# Nanobody variants against ribosomal protein bS6

The target was small ribosomal subunit protein bS6 from Candidatus Roizmanbacteria.

Target sequence: MNVYEIAFITADDKAQEQKIVEDIITQHKGKVTQKNDWGERQFVYRMAHLSKGYYYIWNFTIEPDQLFELKKRLNITEQVVRYLILKVD

Starting nanobody, numbered sequentially along the chain: QVQLVESGGGLVQAGDSLRLSCAASGRTSSLINMAWFRQAPGKEREFVAAILPQLGLAYYADSVRGRFTISKDNAKNTVNLRMNSLKSEDTAIYYCAASTRFPDDDPTRPSLYNYWGQGTQVTVSS

Structure prediction before any mutation:
């Protein structure tokens, strides 16, 4: 298990969208360990035809060999406008 | 490694505009956060602006908000600082900085930034 940080952006501030992301992580045998909300922010560039979105910065653990499949699943998830995953240390 | 090279500094008059550019080279795919800092003679290095290009966010020091704009030029792979309505107090060496981490609590701290350029002088005469 490695520790990762994900920033993800949604169009709306709904519990369903956060649950979708958490369920995807869990389906790949990961576990969300910390959730931080940065709230609504204005984009400096348009993304998905939006000018603003809701930012969530979570820590999670997952086996490295699951990370590629996790990213593939996130890439097709409509509710996620954009995401970025960084390895913690 | 990552190398940062600033350009665009110079001598201008108060009220003028100036554009600084920061070109990043090397293993740049790990860069998350890029920023401009400045240091005037006899003062500590201070935060000017930061951008998280992949997340579409920008941050500004209060002293420059509304006058300066940070942006990413994807075609040239540069981060730019457009400085409008320049004042004599903007006179400083401007440094480009970059980080491989999300800002934990504050993008304005120099310790967040792993890579630094050599700086470019901006002088604003009255």
């Amino acid at each position: 298990m490695n520790v990762y940080e994900i920033a993800f952006i949604t169009a709306d501030d709904k519990a369903q969208e956060q649950k979708i992301v958490e369920d995807i992580i869990t389906q790949h045998k990961g576990k969300v360990t910390q959730k931080n909300d940065w709230g609504e922010r204005q984009f400096v560039y348009r993304m998905a035809h939006l000018s603003k979105g809701y930012y969530y910065i979570w820590n999670f653990t997952i086996e490295p060999d699951q990370l590629f499949e996790l990213k593939k699943r996130l890439n097709i998830t409509e509710q996620v406008v954009r995401y970025l995953i960084l390895k913690v240390d | 490694q990552v190398q940062l090279v600033e350009s665009g500094g110079g001598l201008v008059q108060a009220g003028d505009s100036l554009r600084l550019s920061c070109a990043a080279s090397g293993r740049t795919s790990s860069l998350i956060n890029m920023a401009w800092f400045r240091q005037a003679p006899g003062k500590e290095r201070e935060f000017v602006a930061a951008i998280l290009p992949q997340l579409g966010l920008a941050y500004y020091a209060d002293s420059v908000r509304g006058r300066f704009t940070i942006s990413k030029d994807n075609a040239k792979n540069t981060v730019n600082l457009r400085m409008n309505s320049l004042k004599s107090e903007d006179t400083a060496i401007y440094y480009c900085a970059a980080s491989t981490r999300f800002p934990d609590d504050d993008p304005t701290r120099p310790s967040l930034y792993n890579y630094w350029g050599q700086g470019t002088q901006v002088t604003v005469s009255s």

All structures and effects on binding reported here came from computation, not experiment.

## 1. N33V, P53L and P103V

In the starting binder, the initial reference, Pro103 in CDR3 packed against target Trp38. Pro53 in CDR2 grazed target Tyr45, and Asn33 in CDR1 made no stable contact. Predicted binding deteriorated sharply for this variant. No reliable pose emerged; replacing two prolines may have loosened the loops, but no mutation was tested alone.

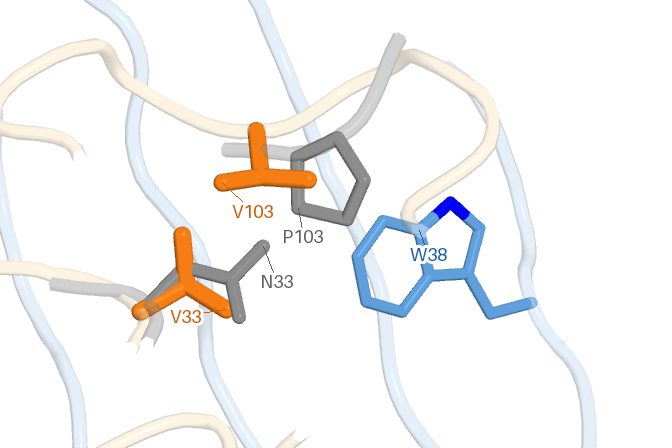
P103V and N33V near target Trp38, with the variant laid onto the earlier pose (old side chains gray, new ones orange, target residues blue). Only one of the repeated predictions is pictured each time, with dashes for its possible hydrogen bonds; some don't hold up in repeat predictions, and the text doesn't count them.

## 2. Q54E, L57A and P103N

Binder Gln54 formed a backbone hydrogen bond to target Arg82, Leu57 lay against target Trp38, Arg41 and Tyr55, and Pro103 against Trp38. Modelled binding seemed far weaker than for the reference. The variant could not be placed confidently, possibly because alanine was too short to fill the space of Leu57.

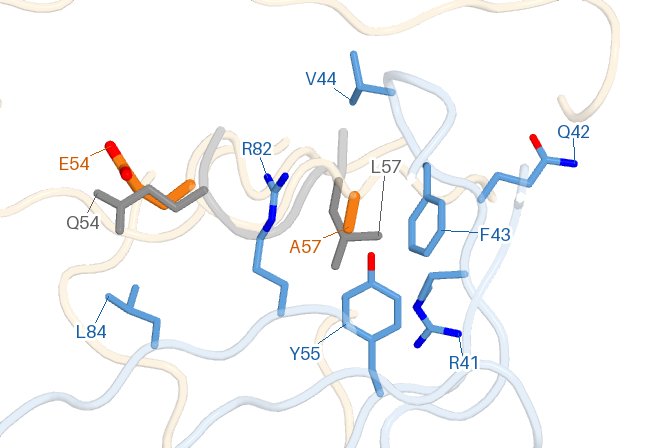
L57A and Q54E with target Arg41, Tyr55, Arg82 and Leu84.

## 3. I32F and L52Y

Binder Ile32 packed against target Leu84 and Leu86, while Leu52 brushed target Trp38. The pair of mutations was a large predicted loss for binding. No dependable pose was found, and either aromatic ring may have been too bulky for its site.

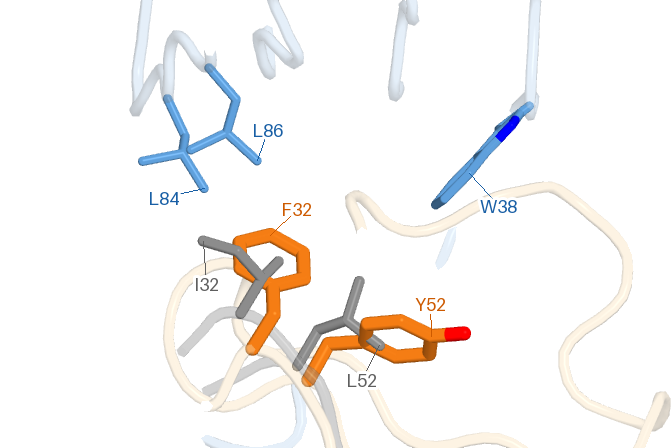
I32F and L52Y with target Trp38, Leu84 and Leu86.

## 4. Y59L, T100I and P103R

Binder Tyr59 lightly touched target Trp38 and Arg41, Thr100 grazed target Leu86, and Pro103 rested on Trp38. The computed interaction was much worse than that of the reference. Leu59 and Ile100 stayed peripheral, and Arg103 merely brushed target Glu5. Binder Phe102 gained a backbone hydrogen bond to Glu5 and packing on target Ile57, which apparently did not offset the changes, including lost packing on Trp38.

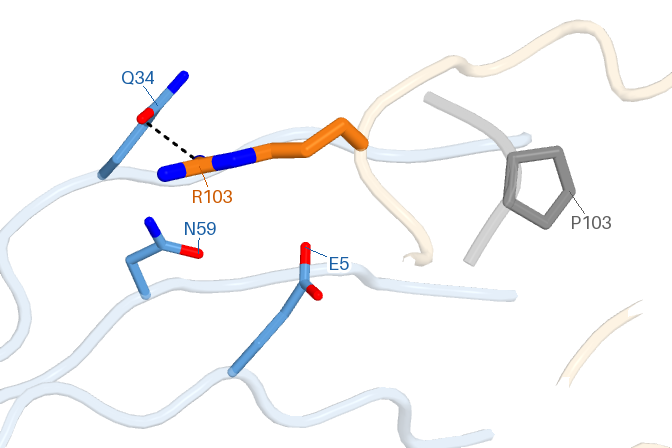
P103R with target Glu5, Gln34 and Asn59, the old binder laid onto the new pose.

## 5. P53R and G56M

Binder Pro53 sat at the edge of target Tyr45, and Gly56 shared a backbone-to-backbone hydrogen bond with target Val44. Under these mutations, predicted binding was far worse. With no credible pose the cause remained uncertain, although losing the proline may have altered the CDR2 turn.

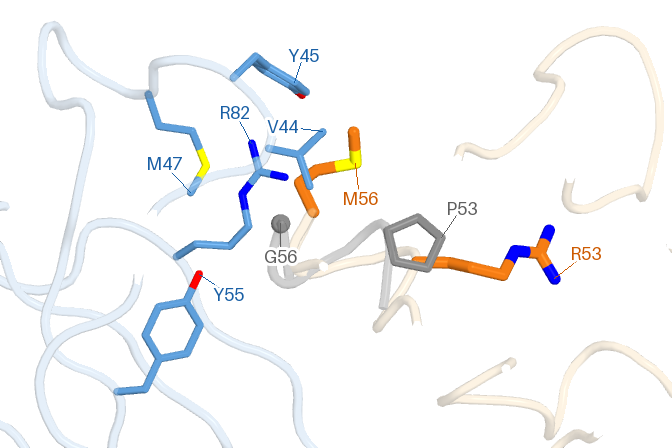
G56M and P53R with target Val44, Tyr45, Met47 and Arg82.

## 6. I32T, I51F and A58D

Binder Ile32 covered target Leu84 and Leu86, whereas Ile51 and Ala58 only skimmed target Val44. Modelled binding fell steeply, and the pose was unresolved. Placing polar threonine and charged aspartate beside nonpolar target residues was one plausible cause.

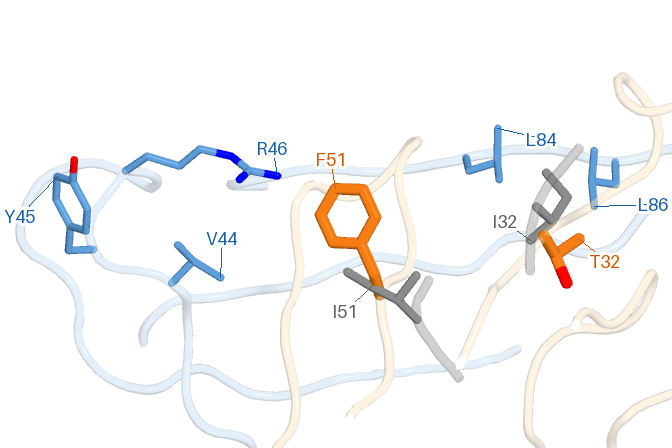
I32T and I51F with target Val44, Tyr45, Leu84 and Leu86.

## 7. F102I and D105K

Binder Phe102 packed against target Glu5, Ala7, Leu84 and Leu86; Asp105 had no persistent contact. Predicted binding seemed stronger than for the reference, and this variant replaced it. Ile102 kept Glu5 and both leucines, and exchanged Ala7 for target Trp38, on which binder Pro103 no longer packed. The branched side chain may have fitted this strand surface better, though Lys105, still without stable contacts, could have acted through its charge.

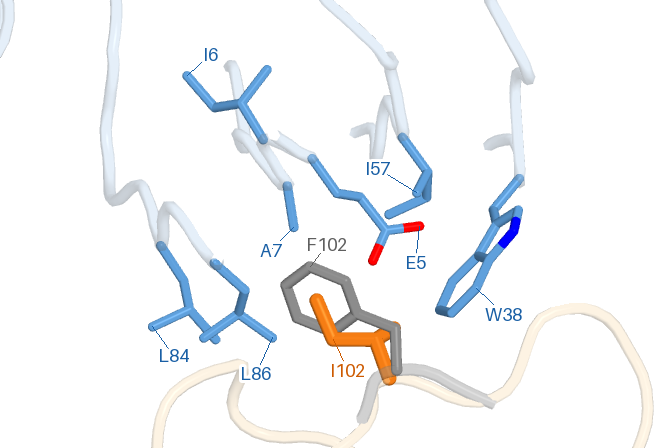
F102I with target Glu5, Ala7, Trp38, Leu84 and Leu86.

## 8. L57G, A58F and Y59A

Binder Leu57 lay against target Trp38, Arg41 and Tyr55, while Ala58 grazed target Val44 and Tyr59 grazed Trp38. Together the mutations were a large loss for computed binding. No reliable pose remained, consistent with a need for a substantial side chain at binder position 57.

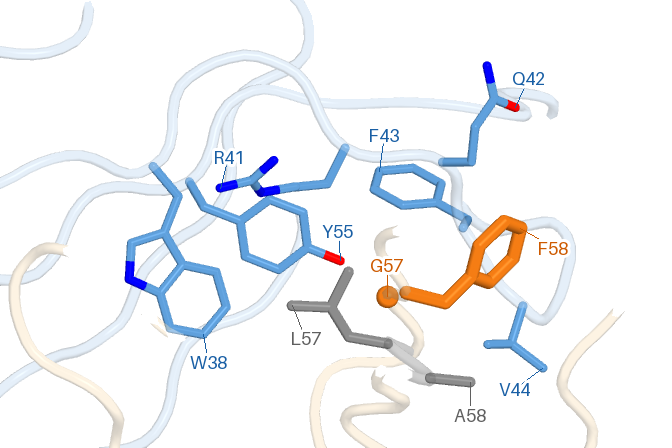
L57G and A58F with target Trp38, Arg41, Val44 and Tyr55.

## 9. G56A, L57Y and Y59N

Binder Gly56 hydrogen-bonded to the backbone of target Val44, Leu57 contacted target Trp38, Arg41 and Tyr55, and Tyr59 brushed Trp38. The predicted interaction was worse than that of the reference. Ala56 kept the bond and added packing on target Phe43, Tyr45 and Met47, Tyr57 retained the leucine's partners, and Asn59 lost touch with the target. CDR3 also gained packing, so the contacts did not readily explain the decline.

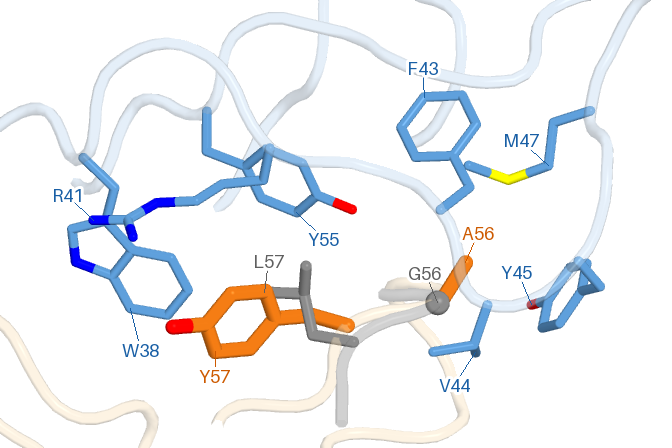
G56A and L57Y with target Trp38, Arg41, Phe43, Tyr45, Met47 and Tyr55.

## 10. G56I, P103N and P107D

Binder Gly56 offered only its backbone bond to target Val44, Pro103 now just grazed target Trp38, and Pro107 had no stable contact. Under these mutations, modelled binding was better, and the variant became the reference.

Ile56 preserved the bond and packed against target Phe43, Tyr45, Met47 and Arg82, plausibly filling space that glycine had left empty. Asn103 stayed marginal and Asp107 made no lasting contact. Elsewhere, binder Ala58 settled onto Val44, and Asp104 packed on Trp38 and formed a salt bridge with target Arg41, while Pro53 lost a backbone bond to Tyr45. The benefit could not be assigned to one mutation.

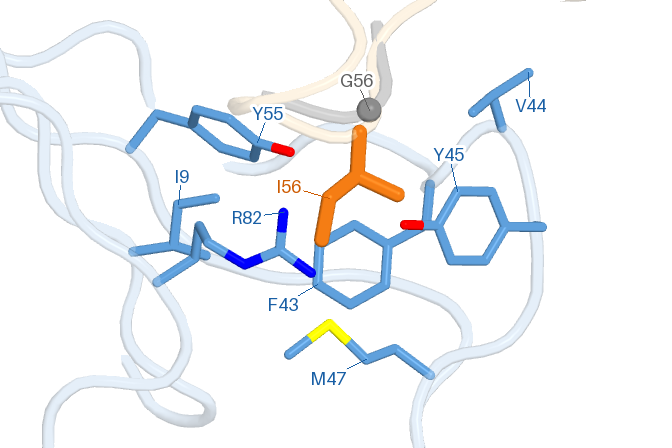
G56I with target Phe43, Val44, Tyr45, Met47 and Arg82.

## 11. N33D, Q54W and I56L

Binder Asn33 lacked stable contacts, Gln54 made a backbone bond to target Arg82, and Ile56 packed on target Phe43, Tyr45, Met47 and Arg82. Predicted binding improved, and all three mutations were carried forward.

Trp54 kept the backbone bond, packed against Arg82 and target Leu84, and hydrogen-bonded to the backbone of target Tyr83. Leu56 gave up packing on Tyr45 but held the Val44 backbone bond, and Asp33 had no steady partner. The indole, which combines a broad face with a hydrogen-bond donor, was a likely contributor, though it was not tested alone.

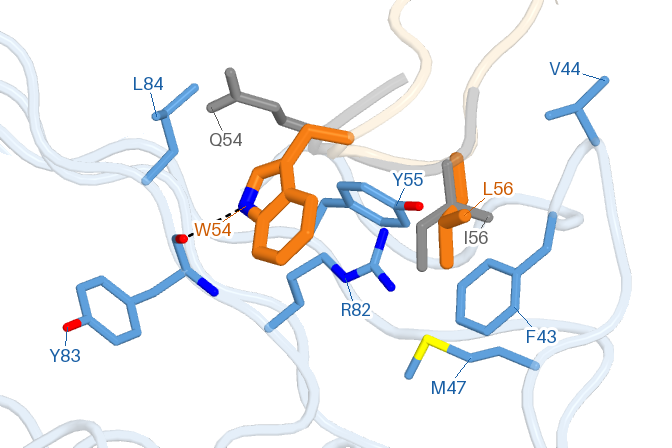
I56L and Q54W with target Phe43, Met47, Arg82, Tyr83 and Leu84.

## 12. I32L, Y59Q and K105R

Binder Ile32 packed on target Leu84 and Leu86, Tyr59 skimmed target Trp38 and Arg41, and Lys105 skimmed Arg41. Computed binding seemed much weaker than for the reference. Leu32 and Arg105 kept the same partners, but Gln59 lost contact and binder Leu55 no longer packed on Leu84. These modest changes did not fully account for so large a drop.

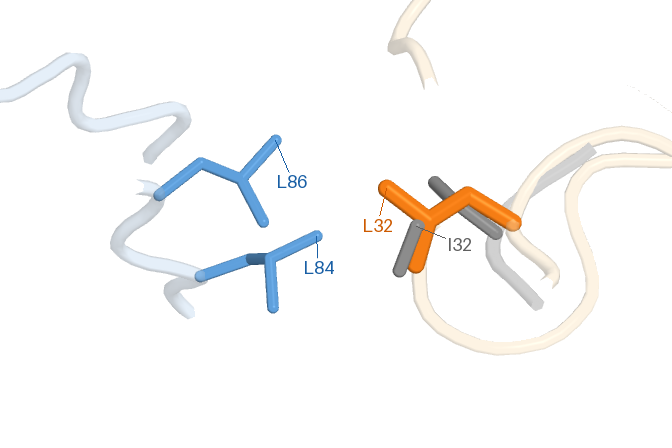
I32L with target Leu84 and Leu86.

## 13. I32M, W54Y and L56Y

Binder Ile32 contacted target Leu84 and Leu86, Trp54 engaged target Arg82, Tyr83 and Leu84, and Leu56 packed on target Phe43, Met47 and Arg82. The combination was a predicted loss for binding.

Met32 kept its partners and Tyr56 added target Tyr45, but Tyr54 lost both hydrogen bonds and only brushed the surface. Binder Ile102 shifted from the two leucines toward target Glu5 and Ile57, Ala58 stopped packing on target Val44, and Leu52 gained target Trp38. Poorer coverage around Leu84 may have outweighed the additions.

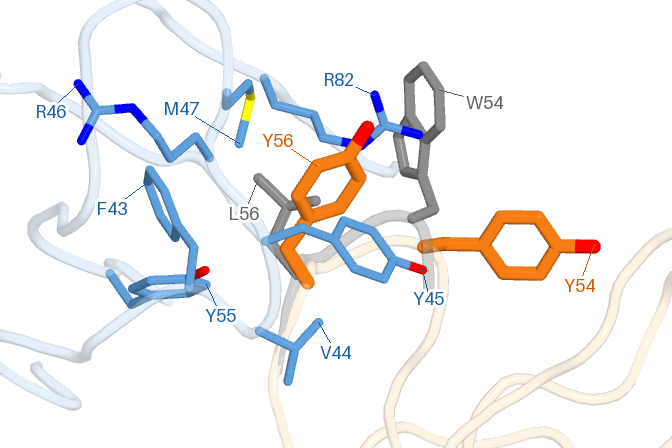
L56Y and W54Y with target Phe43, Tyr45, Met47 and Arg82.

## 14. I32F and L57A

Binder Ile32 rested on target Leu84 and Leu86, and Leu57 on target Trp38, Arg41 and Tyr55. The modelled interaction was far worse than that of the reference, and no confident placement was obtained. Each mutation had appeared in an earlier variant with the same fate, suggesting that a ring at binder position 32, a small residue at 57, or both fitted poorly.

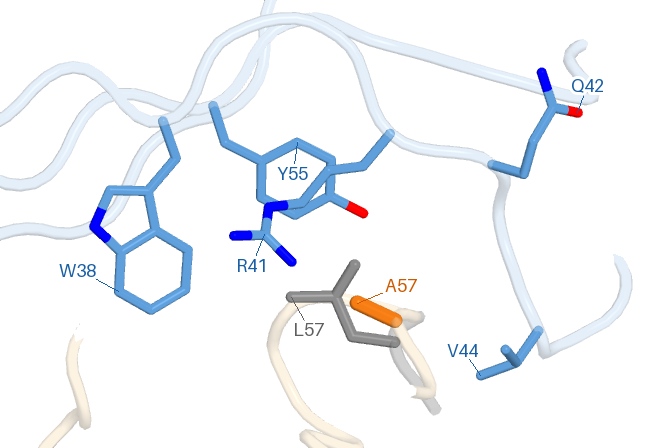
L57A with target Trp38, Arg41 and Tyr55.

## 15. W54Y, L55F and L56I

Binder Trp54 engaged target Arg82, Tyr83 and Leu84. Leu55 packed on target Ala7 and Leu84 with a backbone bond to target Tyr55, and Leu56 lay against target Phe43, Met47 and Arg82. Under these mutations, predicted binding was much worse.

This time Tyr54 reproduced the tryptophan's contacts. Phe55 added packing on target Ile9 and Tyr55, and Ile56 traded Arg82 for target Tyr45. However, binder Ile32 lost its packing on target Leu84 and Leu86, and Ala58 on target Val44. The larger Phe55 may have pushed neighbouring binder residues off the surface.

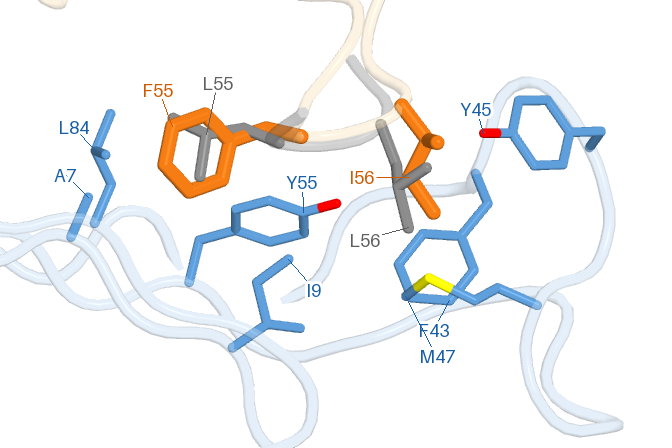
L56I and L55F with target Ala7, Ile9, Phe43, Tyr45, Met47 and Leu84.

## 16. W54Q, I102L and D104L

Binder Trp54 contacted target Arg82, Tyr83 and Leu84, and Ile102 spanned target Trp38, Leu84 and Leu86. Asp104 packed on Trp38 and paired with target Arg41. Computed binding deteriorated greatly.

Gln54 retained only the backbone bond to Arg82. Leu102 kept Trp38 but left the leucines for target Glu5 and Ile57, and uncharged Leu104 merely grazed Trp38. Binder Leu56 picked up target Tyr45, probably too little to replace the salt bridge and lost packing.

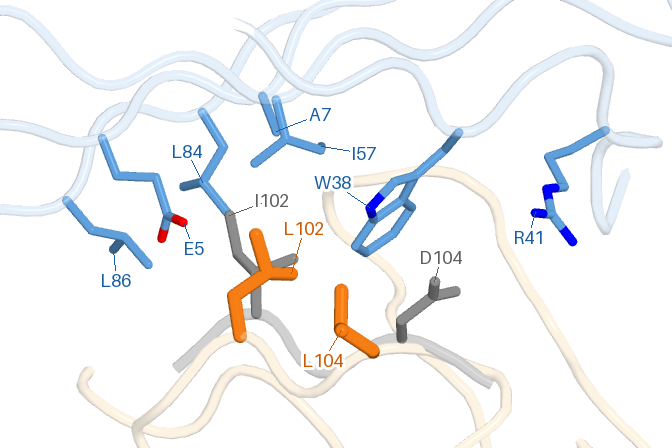
I102L and D104L with target Glu5, Trp38, Arg41, Ile57, Leu84 and Leu86.

## 17. L56I, T100I and I102K

Binder Leu56 packed on target Phe43, Met47 and Arg82, Thr100 brushed target Leu86, and Ile102 covered target Trp38, Leu84 and Leu86. Predicted binding seemed far weaker than for the reference, with no trustworthy pose. Since Ile56 had been tolerated in variant 10, a charged lysine on this hydrophobic patch was a likelier cause, although T100I could not be excluded.

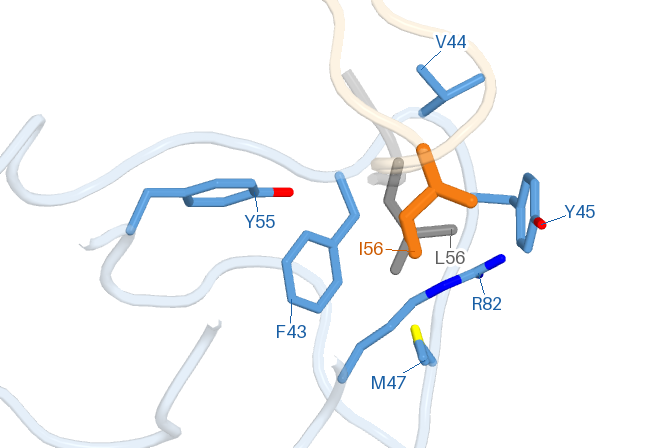
L56I with target Phe43, Val44, Tyr45, Met47 and Arg82.

## 18. P53S and D104I

Binder Pro53 grazed target Arg82, while Asp104 packed on target Trp38 and formed the salt bridge with target Arg41. The pair was a large loss for modelled binding. Ser53 stayed marginal, Ile104 only brushed target Glu5 and Trp38, and binder Ile102 lost its packing on Trp38. Removing the charge pair probably contributed, as may greater flexibility in CDR2.

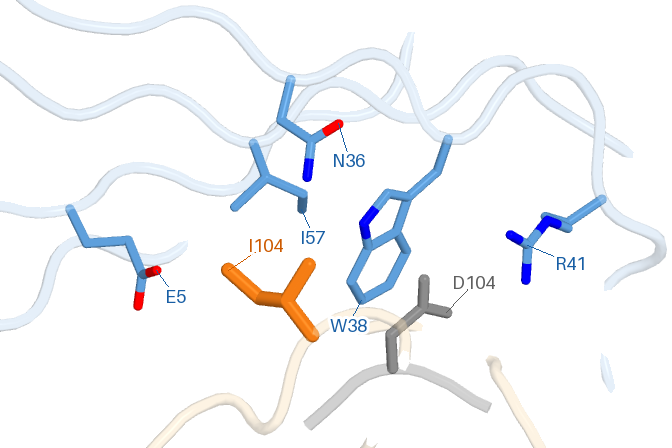
D104I with target Glu5, Trp38 and Arg41.

## Final design and target preferences

Variant 11 was the best overall, with a confidently modelled interface and far better predicted binding than the starting nanobody. It carried N33D, Q54W, G56L, F102I, P103N, D105K and P107D.

Final sequence: QVQLVESGGGLVQAGDSLRLSCAASGRTSSLIDMAWFRQAPGKEREFVAAILPWLLLAYYADSVRGRFTISKDNAKNTVNLRMNSLKSEDTAIYYCAASTRINDKDDTRPSLYNYWGQGTQVTVSS

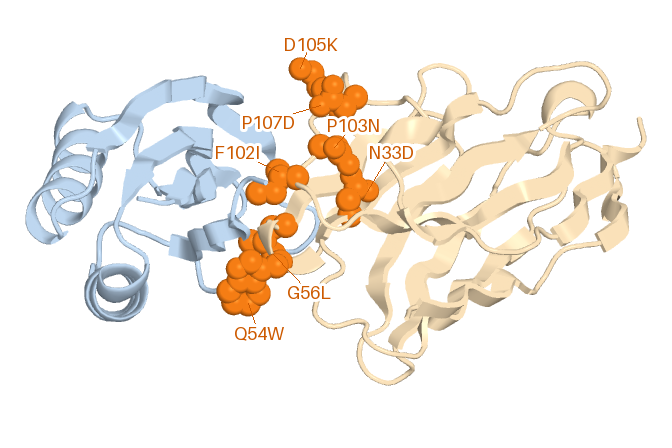
The final complex, with the target pale blue, the binder pale orange and side chains that differ from the start as orange spheres.

The predictions favored a largely hydrophobic interface led by CDR2. Binder Trp54 covered target Arg82 and Leu84 and bonded to the Tyr83 backbone, while Leu55 lay against target Ala7 and Leu84. Binder position 56 suited leucine or isoleucine beside target Phe43, Met47 and Arg82, and Leu57 covered target Trp38, Arg41 and Tyr55. Backbone hydrogen bonds linked binder residues 54, 55, 56 and framework Lys72 to target Arg82, Tyr55, Val44 and Tyr45, respectively, and binder Ala58 packed on Val44.

Outside CDR2, the models favored isoleucine at binder positions 32 and 102 over target Leu84 and Leu86, and aspartate at 104 opposite target Arg41.

They disfavored variants that shortened binder Leu57, placed rings at 32 or 55, put a charge at 102 or made 104 hydrophobic. Every variant replacing binder Pro53, Tyr59 or Thr100 also fared worse, despite those residues' light contacts. Because mutations were always combined, these preferences remained inferences, and added contacts alone did not ensure better predicted binding.